# Antibody replacements against a DoxX family membrane protein

The target was a DoxX family membrane protein from Gleimia hominis: MLSKLTDFAGRLAVAPILIVGAKSALDNAEALAPMIKKQMEQVGLSDLPVEASSLVKFNAYAQMAGAAALSLGIFKRTAAAGLATSLALTTVAGHQFWSEETEEAANAQKLHFFKNLAMIGYMVSIAGSDK

The starting antibody Fv, numbered sequentially along each chain: VH: DVQLQESGPSLVKPSQTLSLTCSVTGDSYRAVNLSWIRKFPGNRLEYMGYVNFFGLGKYNPSLKSRISITRDTSKNQYYLDLNSVTTEDTATYYCANLQGYYWGQGTLVTVSA VL: DIVLTQSPATLSVTPGNSVSLSCRASQSVGTDLHWYQQKSHESPRLLIKAASTLRSGIPSRFSGSGSGTDFTLSINSVETEDFGMYFCQQDDKLPYTFGGGTKLEIK

In silico complex, binder last:
């Protein structure tokens, strides 16, 4: 009883940031596309056959769907695995603290990077659960 | 901040390998994607290549059989090796981070007998 | 390879006047076009990132515009410290390439 309630509370607590972030990415996909393209290239993802703006939009829709599924407890392990993958790509493509010009900008991105890593860890934990 | 400094020989004989080192000091994590660029006499710049986040070199095809860009993260050093040089490789060589925010001072390398 | 053609090759200007430097790409690079300044005996210095973003610490008299294949660097009220070489560079597709440069010199 207590563990099921705390599991539910945890899944519900993560949904707002995923939905807010995904909505922002959708609204700004065209503006984000050039930066995302460049940052993906820096980590070796330069030969993808799709527009960067389309990747941003697809990832945002996937995050919304995954957040909804996770909140409702529907396909939890699959949703968590998909969200972990999406967050890993988002983090690597969007929060490259090593690519910033100044220490202040780098420190800001570093915080986002490691907060996302913590969320990825939670998603992996859900995906690997024995439910 | 980040400081870059090139070092190596200023004179190399034809057919030898040109070997340069870029030393990184300061916030070295902001230079993990490091590039090499050279400037020929006559003010022509050529992008030679870079090492990506995973340490894999990405090279200008015009140089790919002769060039190697590597790193030693424990020393914060990045290396350029250019094999089989000719007098046409005489240039000022720069290291820079991939984004172009930080550049070394450059080092002139002359290739002559 | 994407060829960047800069014009004019040399631009003579009296300090206080304004100038525009052109960079034309052989194929679209989107906004992945960057502007560098190089003075004698110095390393290149990034001025404008991604066609129009002024780097922090660069004077506001510098500005950039354009997308696709046609790009412009503008300098309002040129100062004596602005003389030197100006290069455009694309990093949209490997190999990354530079333009041939524009020399800005005192008239």
């Amino acid at each position: 009883m207590l563990s099921k309630l705390t599991d539910f509370a945890g899944r519900l607590a993560v949904a707002p940031i995923l939905i807010v972030g995904a909505k922002s990415a959708l609204d700004n996909a065209e503006a984000l596309a050039p930066m995302i393209k460049k940052q993906m290239e820096q980590v070796g993802l330069s030969d993808l056959p799709v527009e960067a703006s389309s990747l941003v939009k697809f990832n945002a829709y996937a995050q919304m769907a995954g957040a909804a599924a996770l909140s409702l407890g529907i396909f939890k392990r699959t949703a968590a695995a998909g969200l972990a993958t999406s967050l890993a790509l988002t983090t690597v493509a969007g929060h490259q603290f090593w690519s910033e010009e100044t220490e202040e900008a780098a420190n800001a991105q570093k915080l986002h990077f490691f907060k996302n890593l913590a969320m990825i860890g939670y998603m992996v934990s859900i995906a690997g659960s024995d439910k | 901040d980040v400081q870059l400094q090139e070092s190596g020989p200023s004179l190399v004989k034809p057919s030898q390998t040109l070997s340069l080192t870029c030393s990184v000091t300061g916030d070295s994590y902001r230079a993990v994607n490091l590039s090499w660029i050279r400037k020929f006499p006559g003010n022509r710049l050529e992008y030679m290549g870079y090492v990506n986040f995973f340490g894999l070199g990405k090279y200008n095809p015009s140089l790919k059989s002769r060039i190697s860009i590597t790193r030693d993260t424990s020393k914060n050093q990045y290396y350029l090796d250019l094999n089989s040089v000719t007098t046409e490789d005489t240039a000022t060589y720069y290291c820079a981070n991939l984004q172009g925010y930080y550049w070394g001072q450059g080092t002139l390398v002359t290739v002559s007998a | 390879d994407i060829v960047l053609t800069q014009s004019p090759a040399t631009l003579s200007v009296t300090p206080g006047n304004s100038v525009s430097l052109s960079c034309r790409a052989s194929q679209s690079v989107g906004t992945d076009l960057h502007w560098y300044q190089q003075k004698s005996h110095e390393s290149p210095r990034l001025l404008i990132k991604a066609a129009s973003t002024l780097r922090s610490g660069i004077p506001s008299r510098f500005s950039g515009s354009g997308s696709g294949t046609d790009f412009t660097l503008s300098i309002n009220s040129v100062e004596t410290e602005d003389f030197g070489m100006y290069f455009c560079q694309q990093d949209d597709k490997l190999p990354y390439t530079f333009g041939g440069g524009t020399k800005l010199e005192i008239k």

All structures and binding outcomes here were predicted, not measured.

## Heavy CDR3 and CDR1

The first design combined heavy Y50L, heavy Q99N and light D32Q. The predicted verdict was an improved binder. Heavy Q99 had hydrogen-bonded to target Q42 and S99, whereas the shorter asparagine bonded to the S99 backbone. Light Q32 settled against target P34, and heavy position 50 lost a marginal contact. Heavy N52 took over from heavy F53 in bonding to target Q42. No single replacement could be credited, and all three entered the parent sequence, the best design so far.

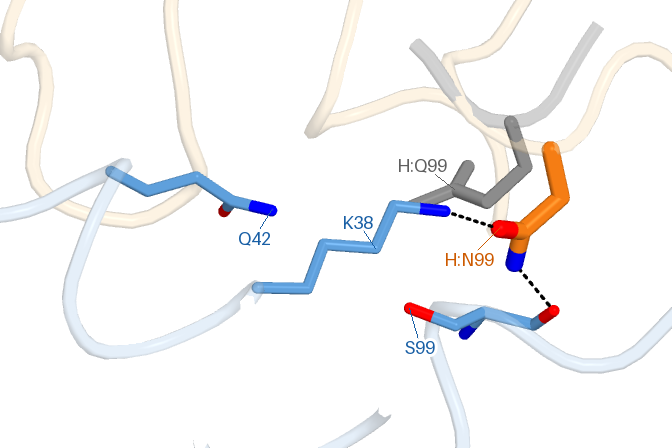
Heavy Q99N, with the old side chain gray, the new one orange, and target K38, Q42 and S99 blue. In every panel, a dashed line is a polar contact in that particular model; the text goes by what most predictions agree on, which may be fewer bonds.

Heavy Y29W with heavy N52V, set against the parent sequence, gave the parent a large advantage in predicted binding. Y29 had rested on target F97, W98 and A106. Tryptophan is bulkier, and valine lacks the amide that suited N52 to the target Q42 backbone. Either could have mattered, but the variant had no reliable pose to inspect.

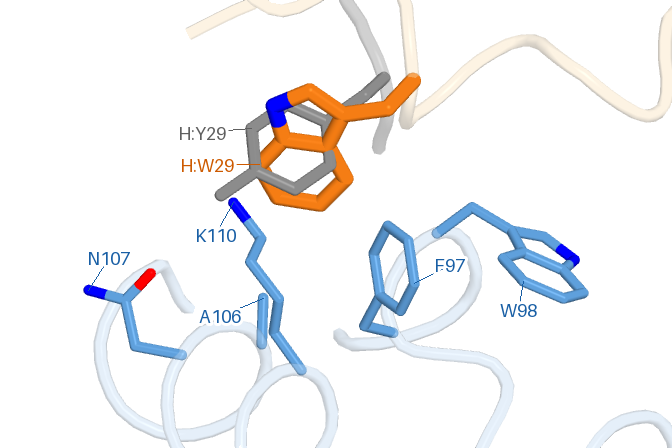
Heavy Y29W beside target F97, W98, A106 and K110.

Carrying heavy Y29L and R30K, the modelled complex appeared far less stable than the parent's. R30 had lain against target W98, T102 and A106 and bonded to the E101 backbone. Lysine kept the charge, but both replacements removed flat groups that pack well against aromatic rings, which may explain why the antibody could not be placed with confidence.

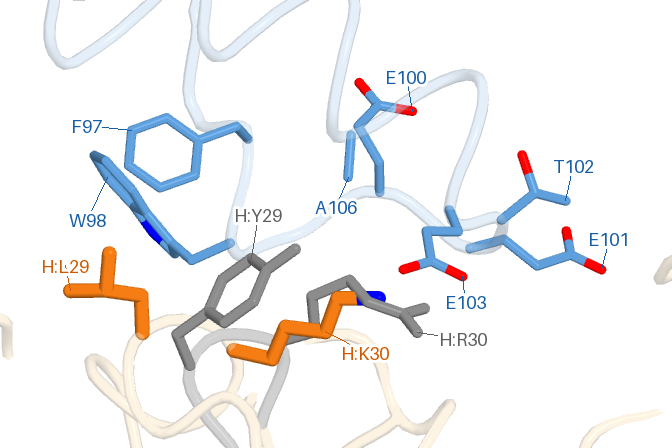
Heavy R30K and Y29L near target F97, W98, E101 and A106.

## Light CDR3 and heavy CDR2

For light D92L alone, the prediction was a severely impaired binder. The aspartate had made a salt bridge and a backbone hydrogen bond with target K37. No dependable pose emerged, so losing the charge pair was only a possible cause, and only in this sequence background.

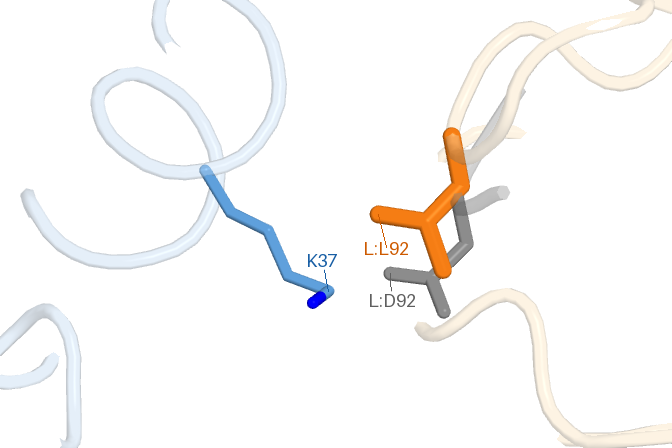
Light D92L beside target K37.

Heavy F53L with light K93P won the predicted binding comparison with the parent sequence. Heavy L53 only grazed target W98, where phenylalanine had packed, and light position 93 stayed at the fringe of target E41. Light D92 gained packing on target K37, while heavy R30 lost target A106. These contacts did not clearly explain the gain. Both replacements were kept.

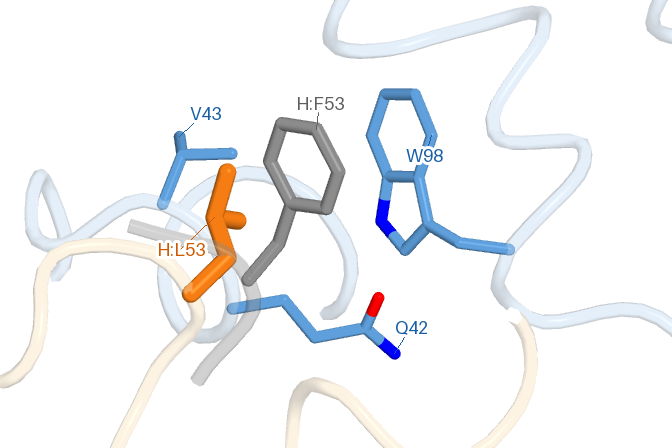
Heavy F53L near target Q42, V43 and W98.

With heavy G57A, the computed complex looked more stable than the parent's. Neither residue steadily touched the target, but neighbouring heavy L56 now packed on target V43. Alanine restricts the backbone more than glycine and may have steadied CDR2. It joined the parent sequence.

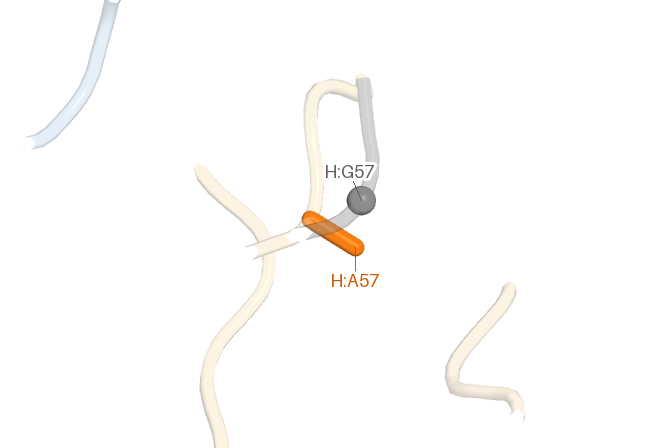
Heavy G57A, with no target residue close enough to draw.

## Around target E101 and Q42

Heavy L53Y, Y101R and Y102I together were predicted to impair binding greatly. Heavy L53 had contacted target W98, heavy Y101 had packed on target E101, and heavy Y102 had bonded to that glutamate's backbone. Arginine offered a complementary charge, but the design removed both CDR3 rings and enlarged position 53. Its pose was too uncertain to assign a cause.

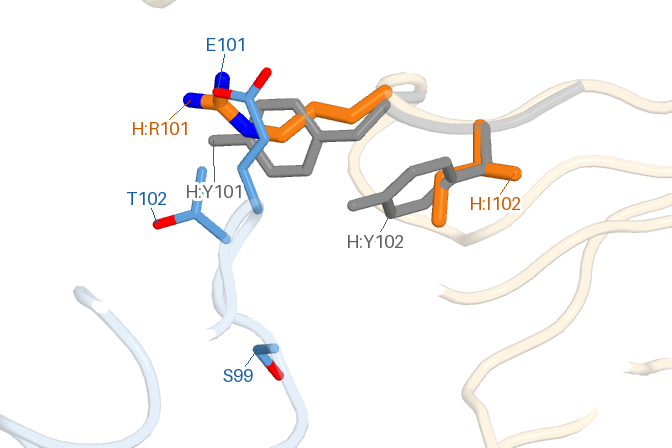
Heavy Y101R and Y102I, overlaid on the parent's pose, near target S99, E101 and T102.

Against heavy N52Y, heavy F54L and light R55Q, the parent sequence held a wide lead in predicted binding. Heavy Y52 spread over target E41, Q42 and G44 but lost the bond to the Q42 backbone. Heavy L54 scarcely reached target V43, where the ring had packed, and neutral light Q55 gave up the salt bridge to target E101. The new packing apparently could not repay those losses.

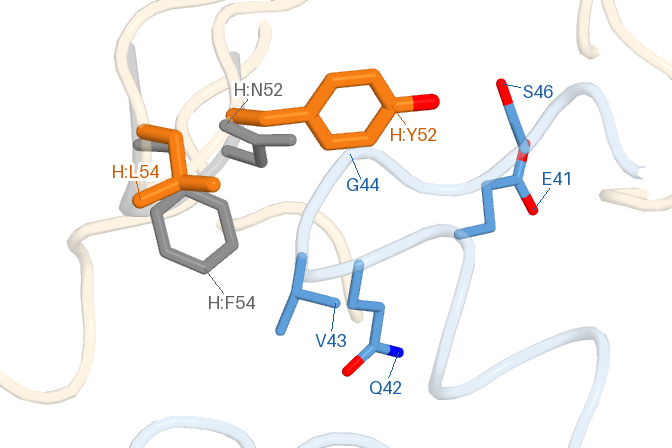
Heavy N52Y and F54L near target E41, Q42, V43 and G44.

Bearing heavy L98K and light R55Y, the modelled complex seemed much less stable than the parent's. Heavy L98 had leaned on target K38, so lysine risked repulsion there, while tyrosine could not replace arginine's charge pairing with target E101. Without a trustworthy pose, both explanations remained inferences.

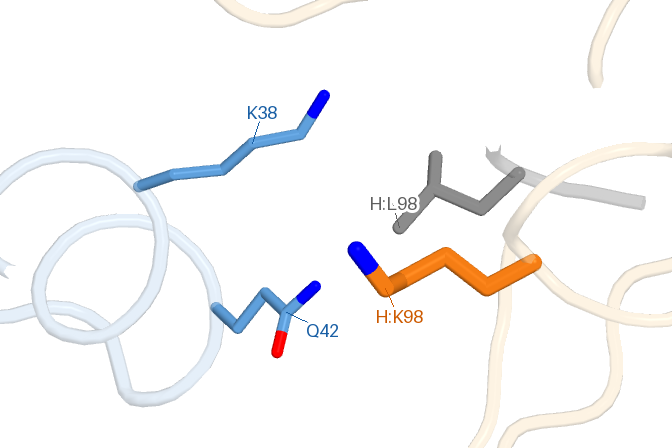
Heavy L98K beside target K38 and Q42.

The design with heavy Y102F and light R55K was judged a weaker binder in the prediction. Lacking the hydroxyl, heavy F102 lost the bond to the target E101 backbone and just brushed E100. Light K55 still packed on target E101 but formed no salt bridge, suggesting that positive charge alone could not substitute for arginine's reach and shape.

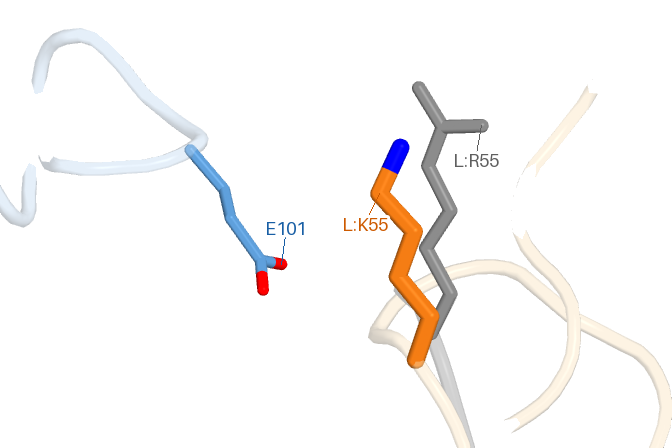
Light R55K beside target E101.

## Heavy CDR1 and the surrounding loops

Heavy Y29V, heavy R30H and light L94I lost heavily to the parent sequence in predicted binding. Heavy Y29 had spanned target F97, W98, A106 and K110, a patch probably too broad for valine. Heavy R30 had touched target T102, and light L94 had packed on target E41 and bonded to it through the backbone. The variant's placement was unresolved, leaving each replacement's share unknown.

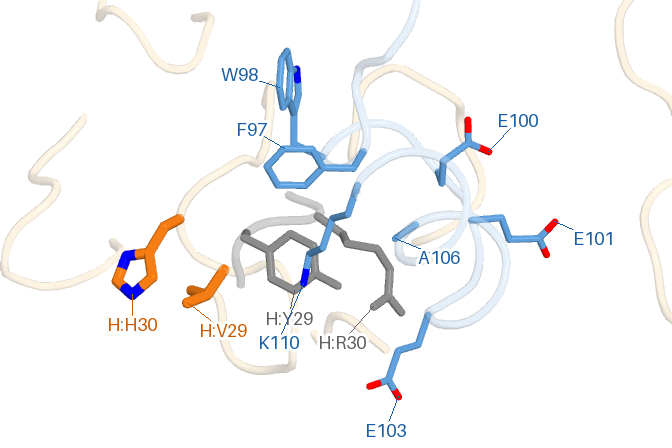
Heavy R30H and Y29V, overlaid on the parent's pose, near target F97, W98, A106 and K110.

With heavy Y29F, V32P and F54L, the computed complex appeared far less stable than the parent's. Position 29 kept its ring but lost its hydroxyl. Proline may have distorted CDR1 where V32 had met target W98, and leucine removed the ring that had covered target V43. No credible pose was available to check this.

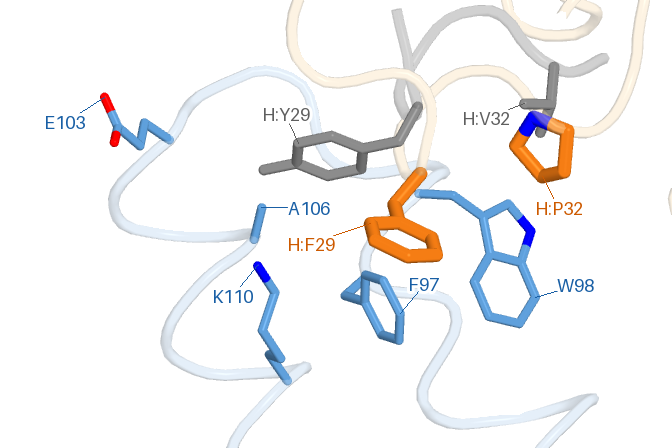
Heavy Y29F and V32P near target F97, W98, A106 and K110.

For heavy D27A, heavy K58I and light D92L, the predicted verdict was an improved binder. Heavy A27 removed a negative charge near target E103, although heavy D1 now approached it. Heavy I58 kept contact with target Q42 and added V43. Light L92 traded the target K37 salt bridge, and a like charge near E41, for packing on P34, K37 and K38, whose lysine stems offer nonpolar surface. Light Q32 shifted from target P34 to a hydrogen bond with K38.

Light D92L had fared poorly alone in an earlier parent, so its effect seemed to depend on the surrounding sequence. All three replacements were carried forward.

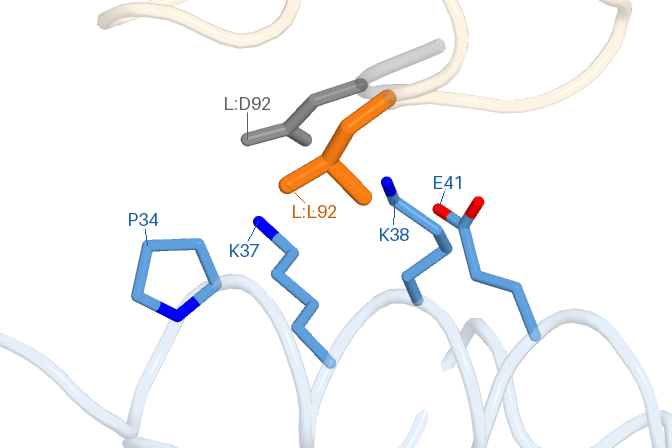
Light D92L among target P34, K37, K38 and E41.

Heavy Y29F with light R55K left the parent sequence far ahead in predicted binding. Heavy F29 kept target F97 and A106 but lost K110. Light K55 hardly touched target E101, and a new salt bridge to it from light K49 apparently did not compensate. Heavy L56 and N99 also lost their contacts with target V43 and S99, respectively.

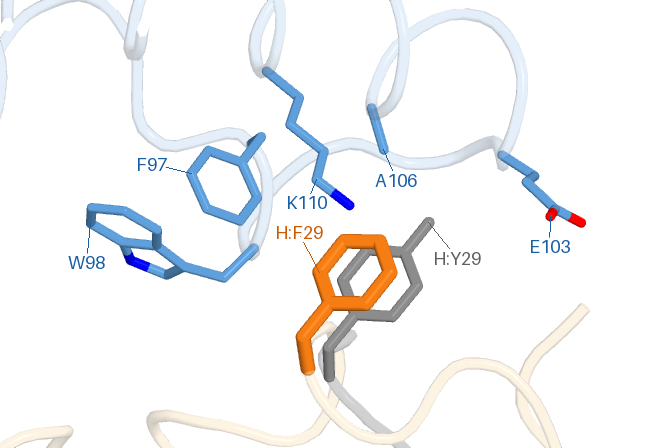
Heavy Y29F near target F97, W98, A106 and K110.

## The whole interface

The best design carried heavy D27A, Y50L, F53L, G57A, K58I and Q99N with light D32Q, D92L and K93P. It had a confidently modelled interface and was predicted to bind far better than the start.

Its sequence was: VH: DVQLQESGPSLVKPSQTLSLTCSVTGASYRAVNLSWIRKFPGNRLEYMGLVNLFGLAIYNPSLKSRISITRDTSKNQYYLDLNSVTTEDTATYYCANLNGYYWGQGTLVTVSA VL: DIVLTQSPATLSVTPGNSVSLSCRASQSVGTQLHWYQQKSHESPRLLIKAASTLRSGIPSRFSGSGSGTDFTLSINSVETEDFGMYFCQQDLPLPYTFGGGTKLEIK

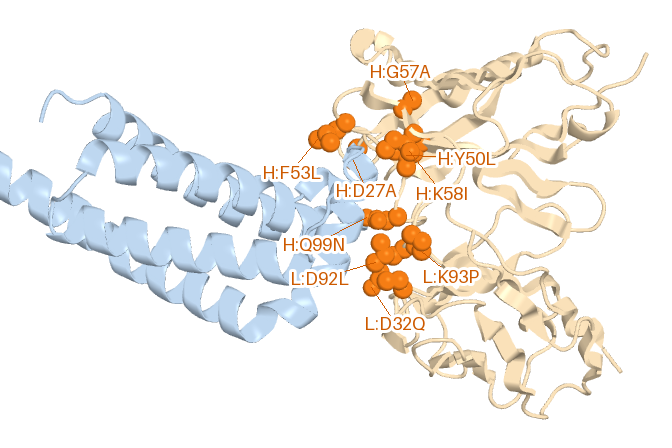
The final complex, with the target pale blue, the antibody pale orange and side chains differing from the start as orange spheres.

The predictions favored tyrosine at heavy 29 against target F97, A106 and K110, with heavy R30, V32 and L53 around target W98. At target E101, they favored arginine at light 55 for the salt bridge and tyrosines at heavy 101 and 102 for packing and hydrogen bonding. Small amides at heavy 52 and 99 suited the backbones of target Q42 and S99.

Nonpolar heavy F54, L56 and I58 covered target V43, and alanine was preferred to glycine at heavy 57. Target K38 took an acid at light 91 and an amide at light 32, while leucine at light 92 suited P34, K37 and K38 only in the later background.

The predictions argued against replacing heavy Y29, R30, N52, F54 or Y102, or light R55, even with similar residues, and against lysine at heavy 98. Those replacements were always made in combination, so the warning about each position remained tentative.